The target is YhbY, an RNA-binding protein involved in ribosome assembly in Gammaproteobacteria. Its site spans two helices, one rich in acidic residues, along with neighbouring loops and a strand. The binder is a nanobody, which reaches the site through its loops CDR1, CDR2 and CDR3.

Target sequence: MTQIKLTTEHIKFLKARAHHLDPVLILGDKGVTENFIKEAKNAIAHHELIKIKLAGRDRDERESITDEIVTALNASLIQKIGATIILFKRNHEDPKIIFNFK

Starting nanobody: EVQLVESGGGLVQAGGSLRLFCAASGFTFSVAVMAWLRQAPGKRREWVADILSTGYADYADSVKDRFTISRDNAKNTVSLQMNSLKPEDTAIYFCARRRPPKGGPVGRGEEDYQYWGQGTQVTVSS

Every structure and every effect on binding described here comes from computation rather than experiment. Residues are numbered sequentially along each chain, not by an antibody scheme. All mutations are in the nanobody, and each variant is built from and compared with the current lead, initially the starting design.

## P101N

In CDR3, P101 rests against target T66, D67 and L77. What does P101N do?

It is predicted to be harmless, and the current lead stays. N101 trades that packing for a backbone hydrogen bond to target D67, while binder V33 loses contact with D67. The gain may roughly offset the losses.

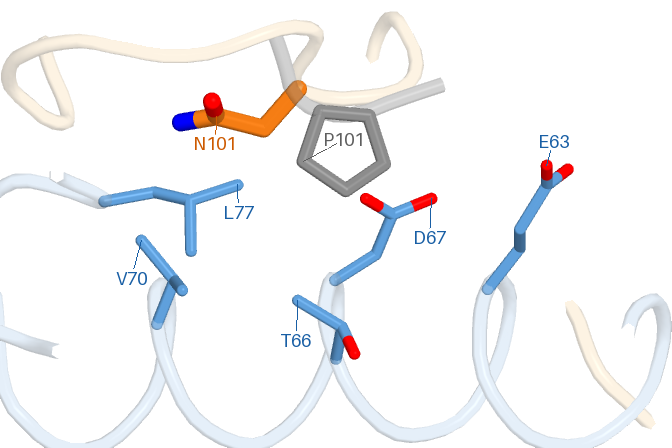
P101N beside target T66, D67 and L77, with the old side chain gray, the new one orange and target residues blue. In every panel, a dashed line is a polar contact in that particular model; the discussion ignores those that don't recur across predictions.

## T54D and G104N

T54 in CDR2 hydrogen-bonds to the backbone of target V32, and G104 in CDR3 pairs backbone to backbone with target L77. How do T54D and G104N fare together?

The variant ranks lower and has no reliable modelled placement. The new charge or the loss of glycine's flexibility could be responsible, but the two cannot be separated.

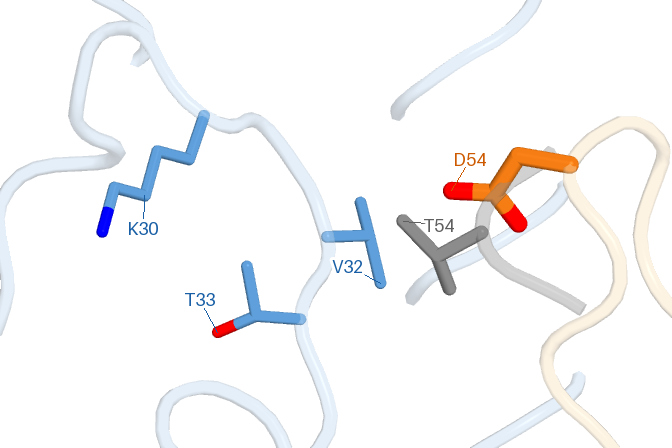
T54D near target K30, V32 and T33.

## P105T

P105 in CDR3 only grazes target Q3, A75 and S76. Does P105T make a difference?

The ranking hardly moves, so proline stays. T105 hydrogen-bonds to the backbone of target L6, and binder V33 and Y56 gain packing on target T71 and E34, respectively. These additions apparently count for little.

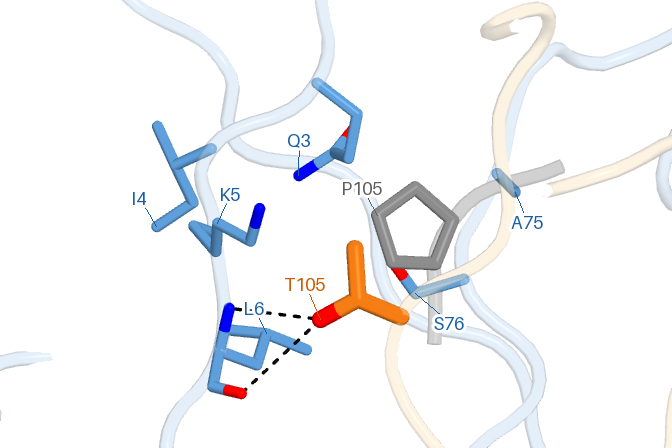
P105T with target Q3 through L6, A75 and S76.

## V33Y

V33 in CDR1 lies against target D67 and E68 on the acidic helix. What follows from V33Y?

This variant is expected to be a weaker binder. No dependable arrangement of the complex emerges, perhaps because a tyrosine ring is too large for the space valine occupies.

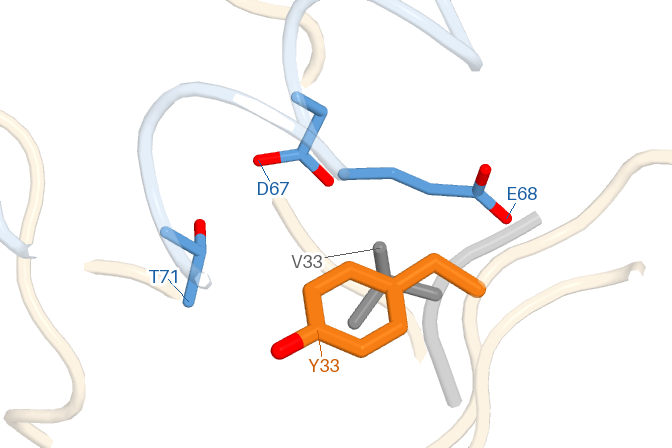
V33Y beside target D67, E68 and T71.

## V31D

Also in CDR1, V31 contacts target S64. How does V31D compare with the current lead?

It ranks about level and is not kept. D31 hydrogen-bonds to target S64 through its backbone, which suggests that the valine side chain is dispensable.

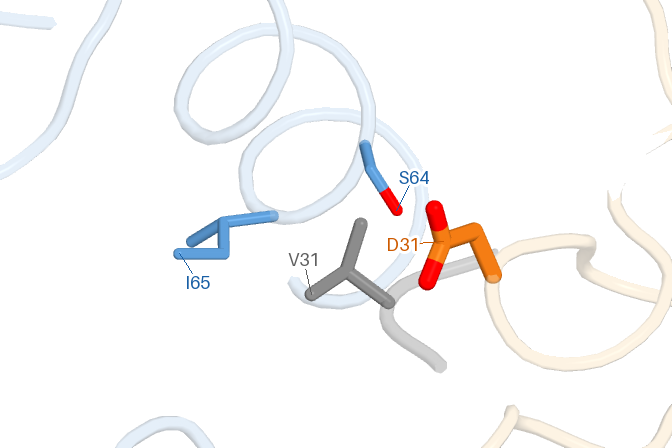
V31D near target S64 and I65.

## Y56R

Y56 in CDR2 leans on target I37 and hydrogen-bonds to target K41. What is the effect of Y56R?

It is predicted to be very harmful, and the nanobody cannot be placed with confidence. Arginine probably sacrifices the ring's packing while bringing a positive charge close to the target's lysine.

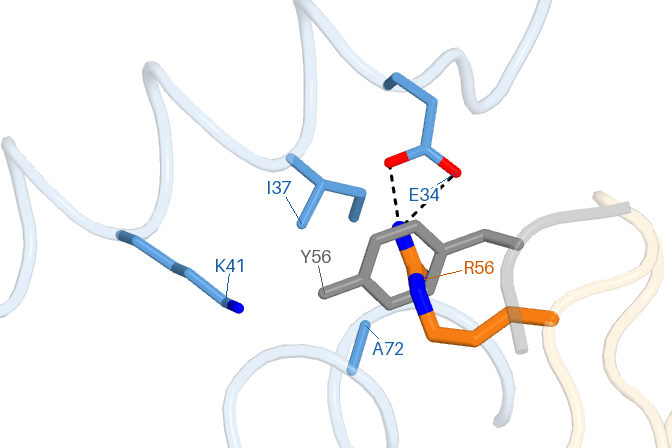
Y56R among target E34, I37, K41 and A72.

## P105E

Binder P105 sits at the fringe, brushing target Q3, A75 and S76. What happens when P105E puts a negative charge there?

Predicted binding is essentially unchanged, and the current lead stands. E105 lies against target K5 and hydrogen-bonds to the backbone of target L6, but binder P100 loses contact with target E63, possibly cancelling any benefit.

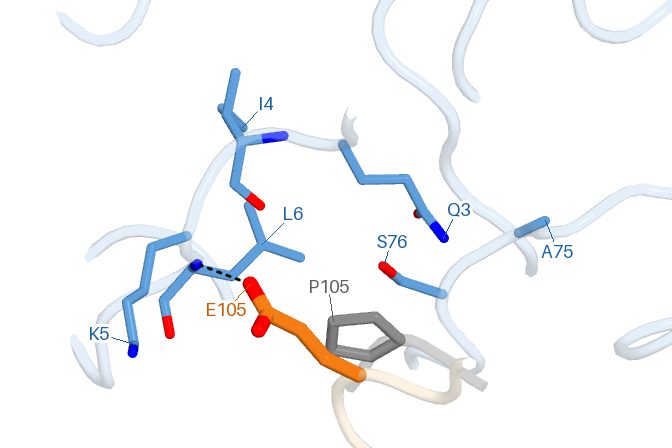
P105E with target Q3 through L6, A75 and S76.

## S53N

S53 in CDR2 hydrogen-bonds to target E68 through both backbone and side chain. Where does S53N, another polar residue, rank?

It ranks far lower, with no trustworthy model of the complex. The larger amide may crowd target E68 and disrupt the close approach that the backbone bond requires.

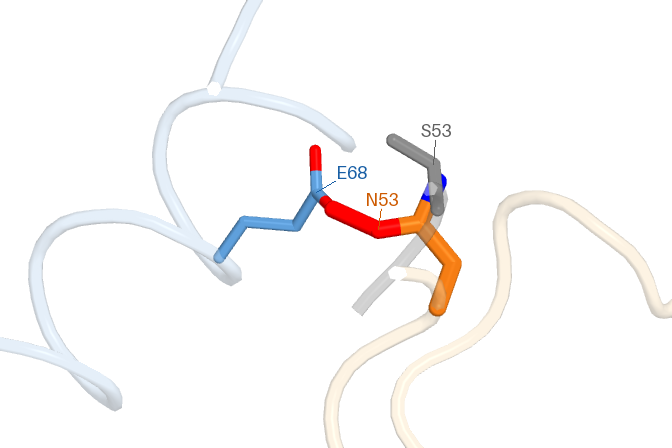
S53N beside target E68.

## P105R

P105R replaces the proline that skims target Q3, A75 and S76 with a long, positive side chain. What results?

The mutation is predicted to be harmless but is not adopted. R105 finds no lasting partner. Binder V33, L52 and Y56 gain packing on target T71, V32 and E34, respectively, while binder P100 leaves target E63. With threonine, glutamate and arginine all tolerated, this position seems to contribute little.

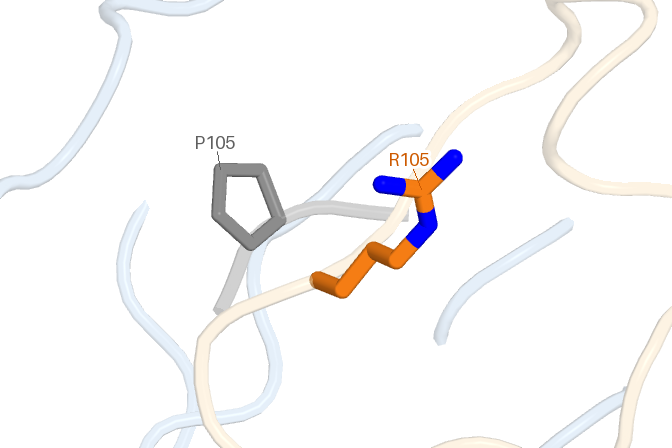
P105R, with the old binder laid onto the new pose and no target residue close enough to draw.

## D58Q

D58 in CDR2 has no consistent contact with the target. Does D58Q matter?

The variant is expected to be a much stronger binder and becomes the current lead. Q58 hydrogen-bonds to target N74 and the backbone of target T71, and packs against target A72. Binder R108 gains a hydrogen bond to target N74 and binder L52 meets target V32, although binder P101 loses target L77. Longer and uncharged, glutamine probably reaches the end of the acidic helix, where its amide can donate hydrogen bonds that aspartate cannot.

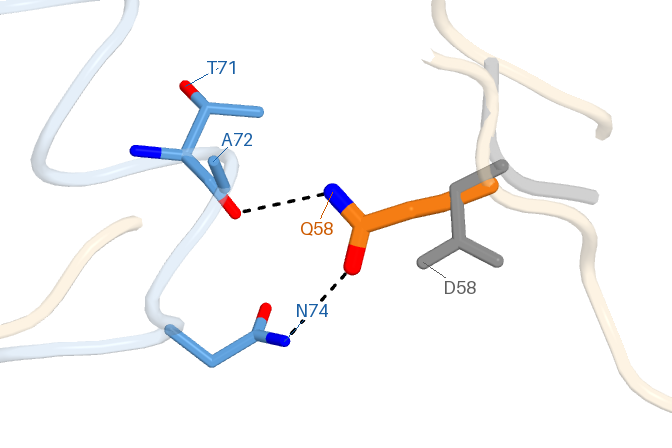
D58Q beside target T71, A72 and N74.

## D50T

Nearby in CDR2, D50 makes only marginal contact with target T71. What comes of removing this charge with D50T?

The change is predicted to be harmful, so aspartate stays. T50 is just as marginal, but its neighbours shift: binder Q58 exchanges its hydrogen bond to target N74 for one to the target A72 backbone, and binder L52 and Y56 lose packing on target T71 and A72, respectively. D50 may help position the loop.

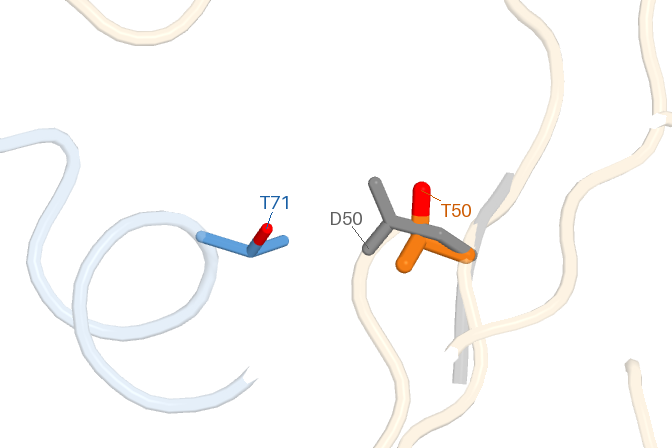
D50T near target T71.

## V31T and R97K

Binder V31 touches target S64, while R97 in CDR3 has no stable target partner. How does combining V31T with R97K turn out?

The pair ranks higher, and both enter the current lead. T31 only brushes target S64 and E68, K97 still lacks a partner, and binder L52 loses contact with target T71. The contacts do not explain the gain, and neither mutation can be credited alone.

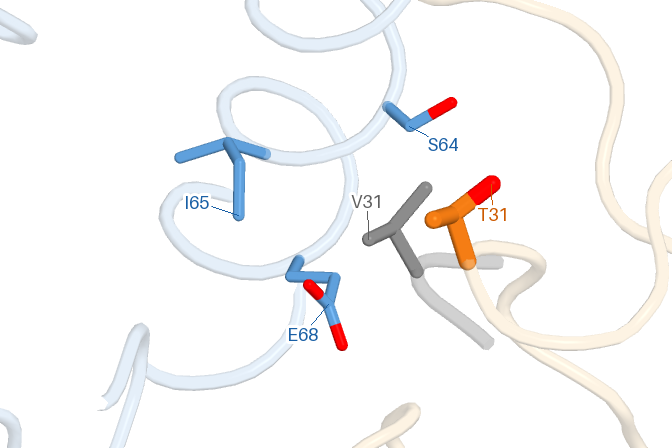
V31T near target S64, I65 and E68.

## T54L

Binder T54 sits against target V32 and hydrogen-bonds to its backbone. What happens when T54L removes the hydroxyl?

This mutation is predicted to be helpful and is carried forward. L54 packs against target T33 instead, and binder L52 also lets go of target V32. Leucine's larger nonpolar surface may suit this target loop better than the hydrogen bond does.

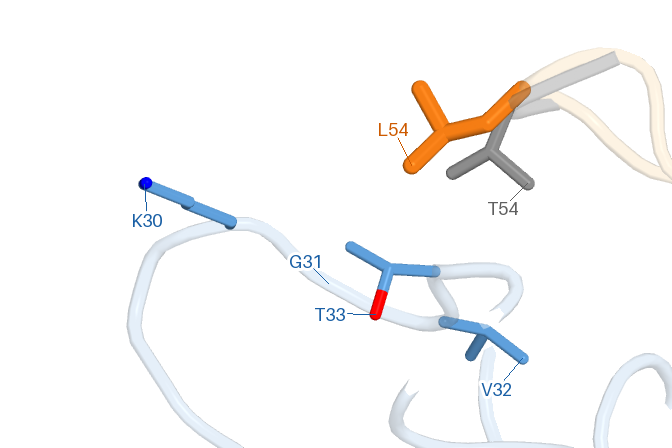
T54L beside target K30, G31, V32 and T33.

## R98Y and P100N

In CDR3, R98 packs against target D67, forms a salt bridge with it and hydrogen-bonds to target T71. Binder P100 rests on target E63. What do R98Y and P100N do together?

A weaker binder is expected, and neither is kept. Both new residues pack against target D67, but the salt bridge, the T71 bond and the E63 contact disappear, and binder P101 loses target T66. Losing the charge pair is a plausible cause, though R98Y is not tested alone.

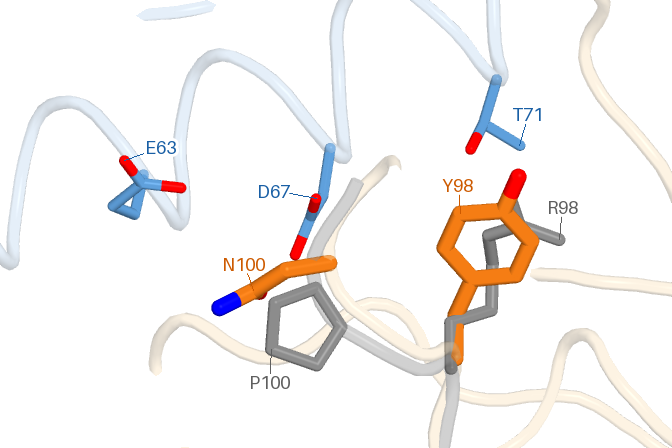
R98Y and P100N with target E63, D67 and T71.

## R99Y

R99, also in CDR3, scarcely reaches target D67. How does R99Y fare?

It ranks alongside the current lead, which is retained. Y99 makes no persistent contact, though binder L52 regains target T71, and binder P101 adds packing on target E63 and a backbone hydrogen bond to target K80. This arginine's charge appears unimportant.

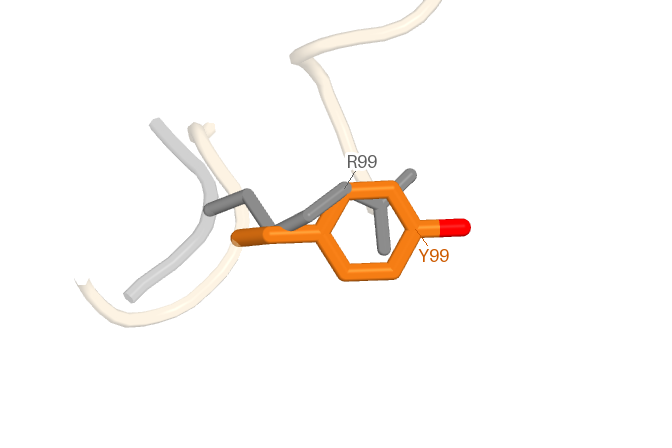
R99Y, with no target residue close enough to draw.

## S53G

Binder S53 holds target E68 with its backbone and its hydroxyl. What happens when S53G removes the side chain?

The mutation is predicted to be harmless, though serine stays. G53 keeps the backbone hydrogen bond to target E68. Set beside S53N, this suggests that small size matters more than the hydroxyl.

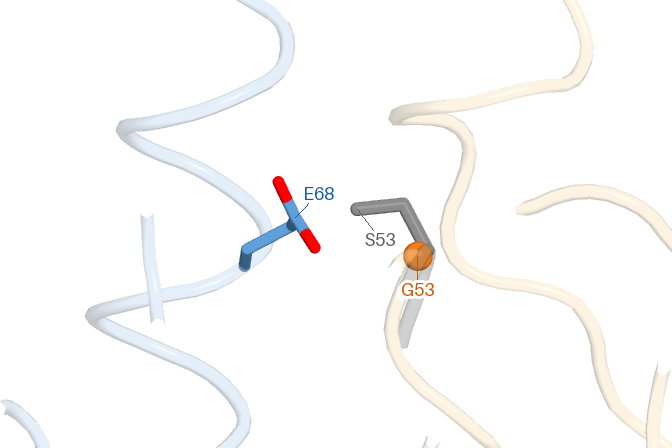
S53G beside target E68.

## What the target wants

The best design overall carries V31T, T54L, D58Q and R97K. It ranks far higher than the start, and its interface is predicted with confidence.

Final nanobody: EVQLVESGGGLVQAGGSLRLFCAASGFTFSTAVMAWLRQAPGKRREWVADILSLGYAQYADSVKDRFTISRDNAKNTVSLQMNSLKPEDTAIYFCAKRRPPKGGPVGRGEEDYQYWGQGTQVTVSS

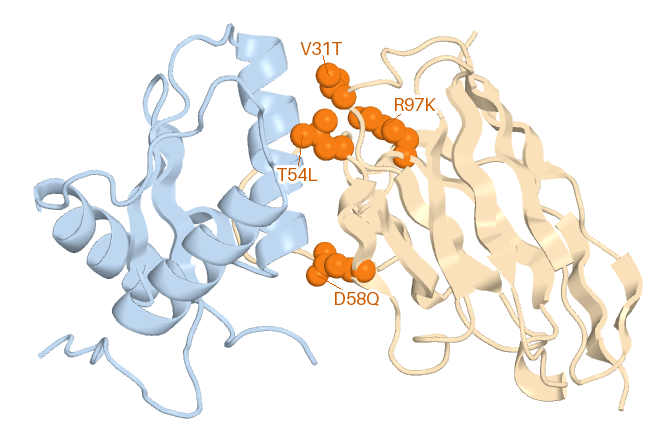
The final complex, with the target pale blue, the binder pale orange and side chains that differ from the start as orange spheres.

The predictions favor an interface carried mainly by CDR2 and CDR3. In CDR2, they favor glutamine at 58 to reach target T71, A72 and N74, tyrosine at 56 against target I37 and K41, a small residue at 53 beside target E68, and leucine at 54 on target T33. Binder D50 seems to support them indirectly.

In CDR3, the favored design keeps R98 paired with target D67, prolines at 100 and 101 along the acidic helix, and the G104 backbone bonded to target L77. Asparagine is tolerated at 101, and the other three are changed only in double mutants. V31T and R97K are favored as a pair, while binder positions 99 and 105 accept the substitutions tried.

The predictions argue against tyrosine at binder position 33, threonine at 50, asparagine at 53 and arginine at 56, and against T54D with G104N or R98Y with P100N. Close fit around the two helices appears to matter more than extra contacts at the fringe.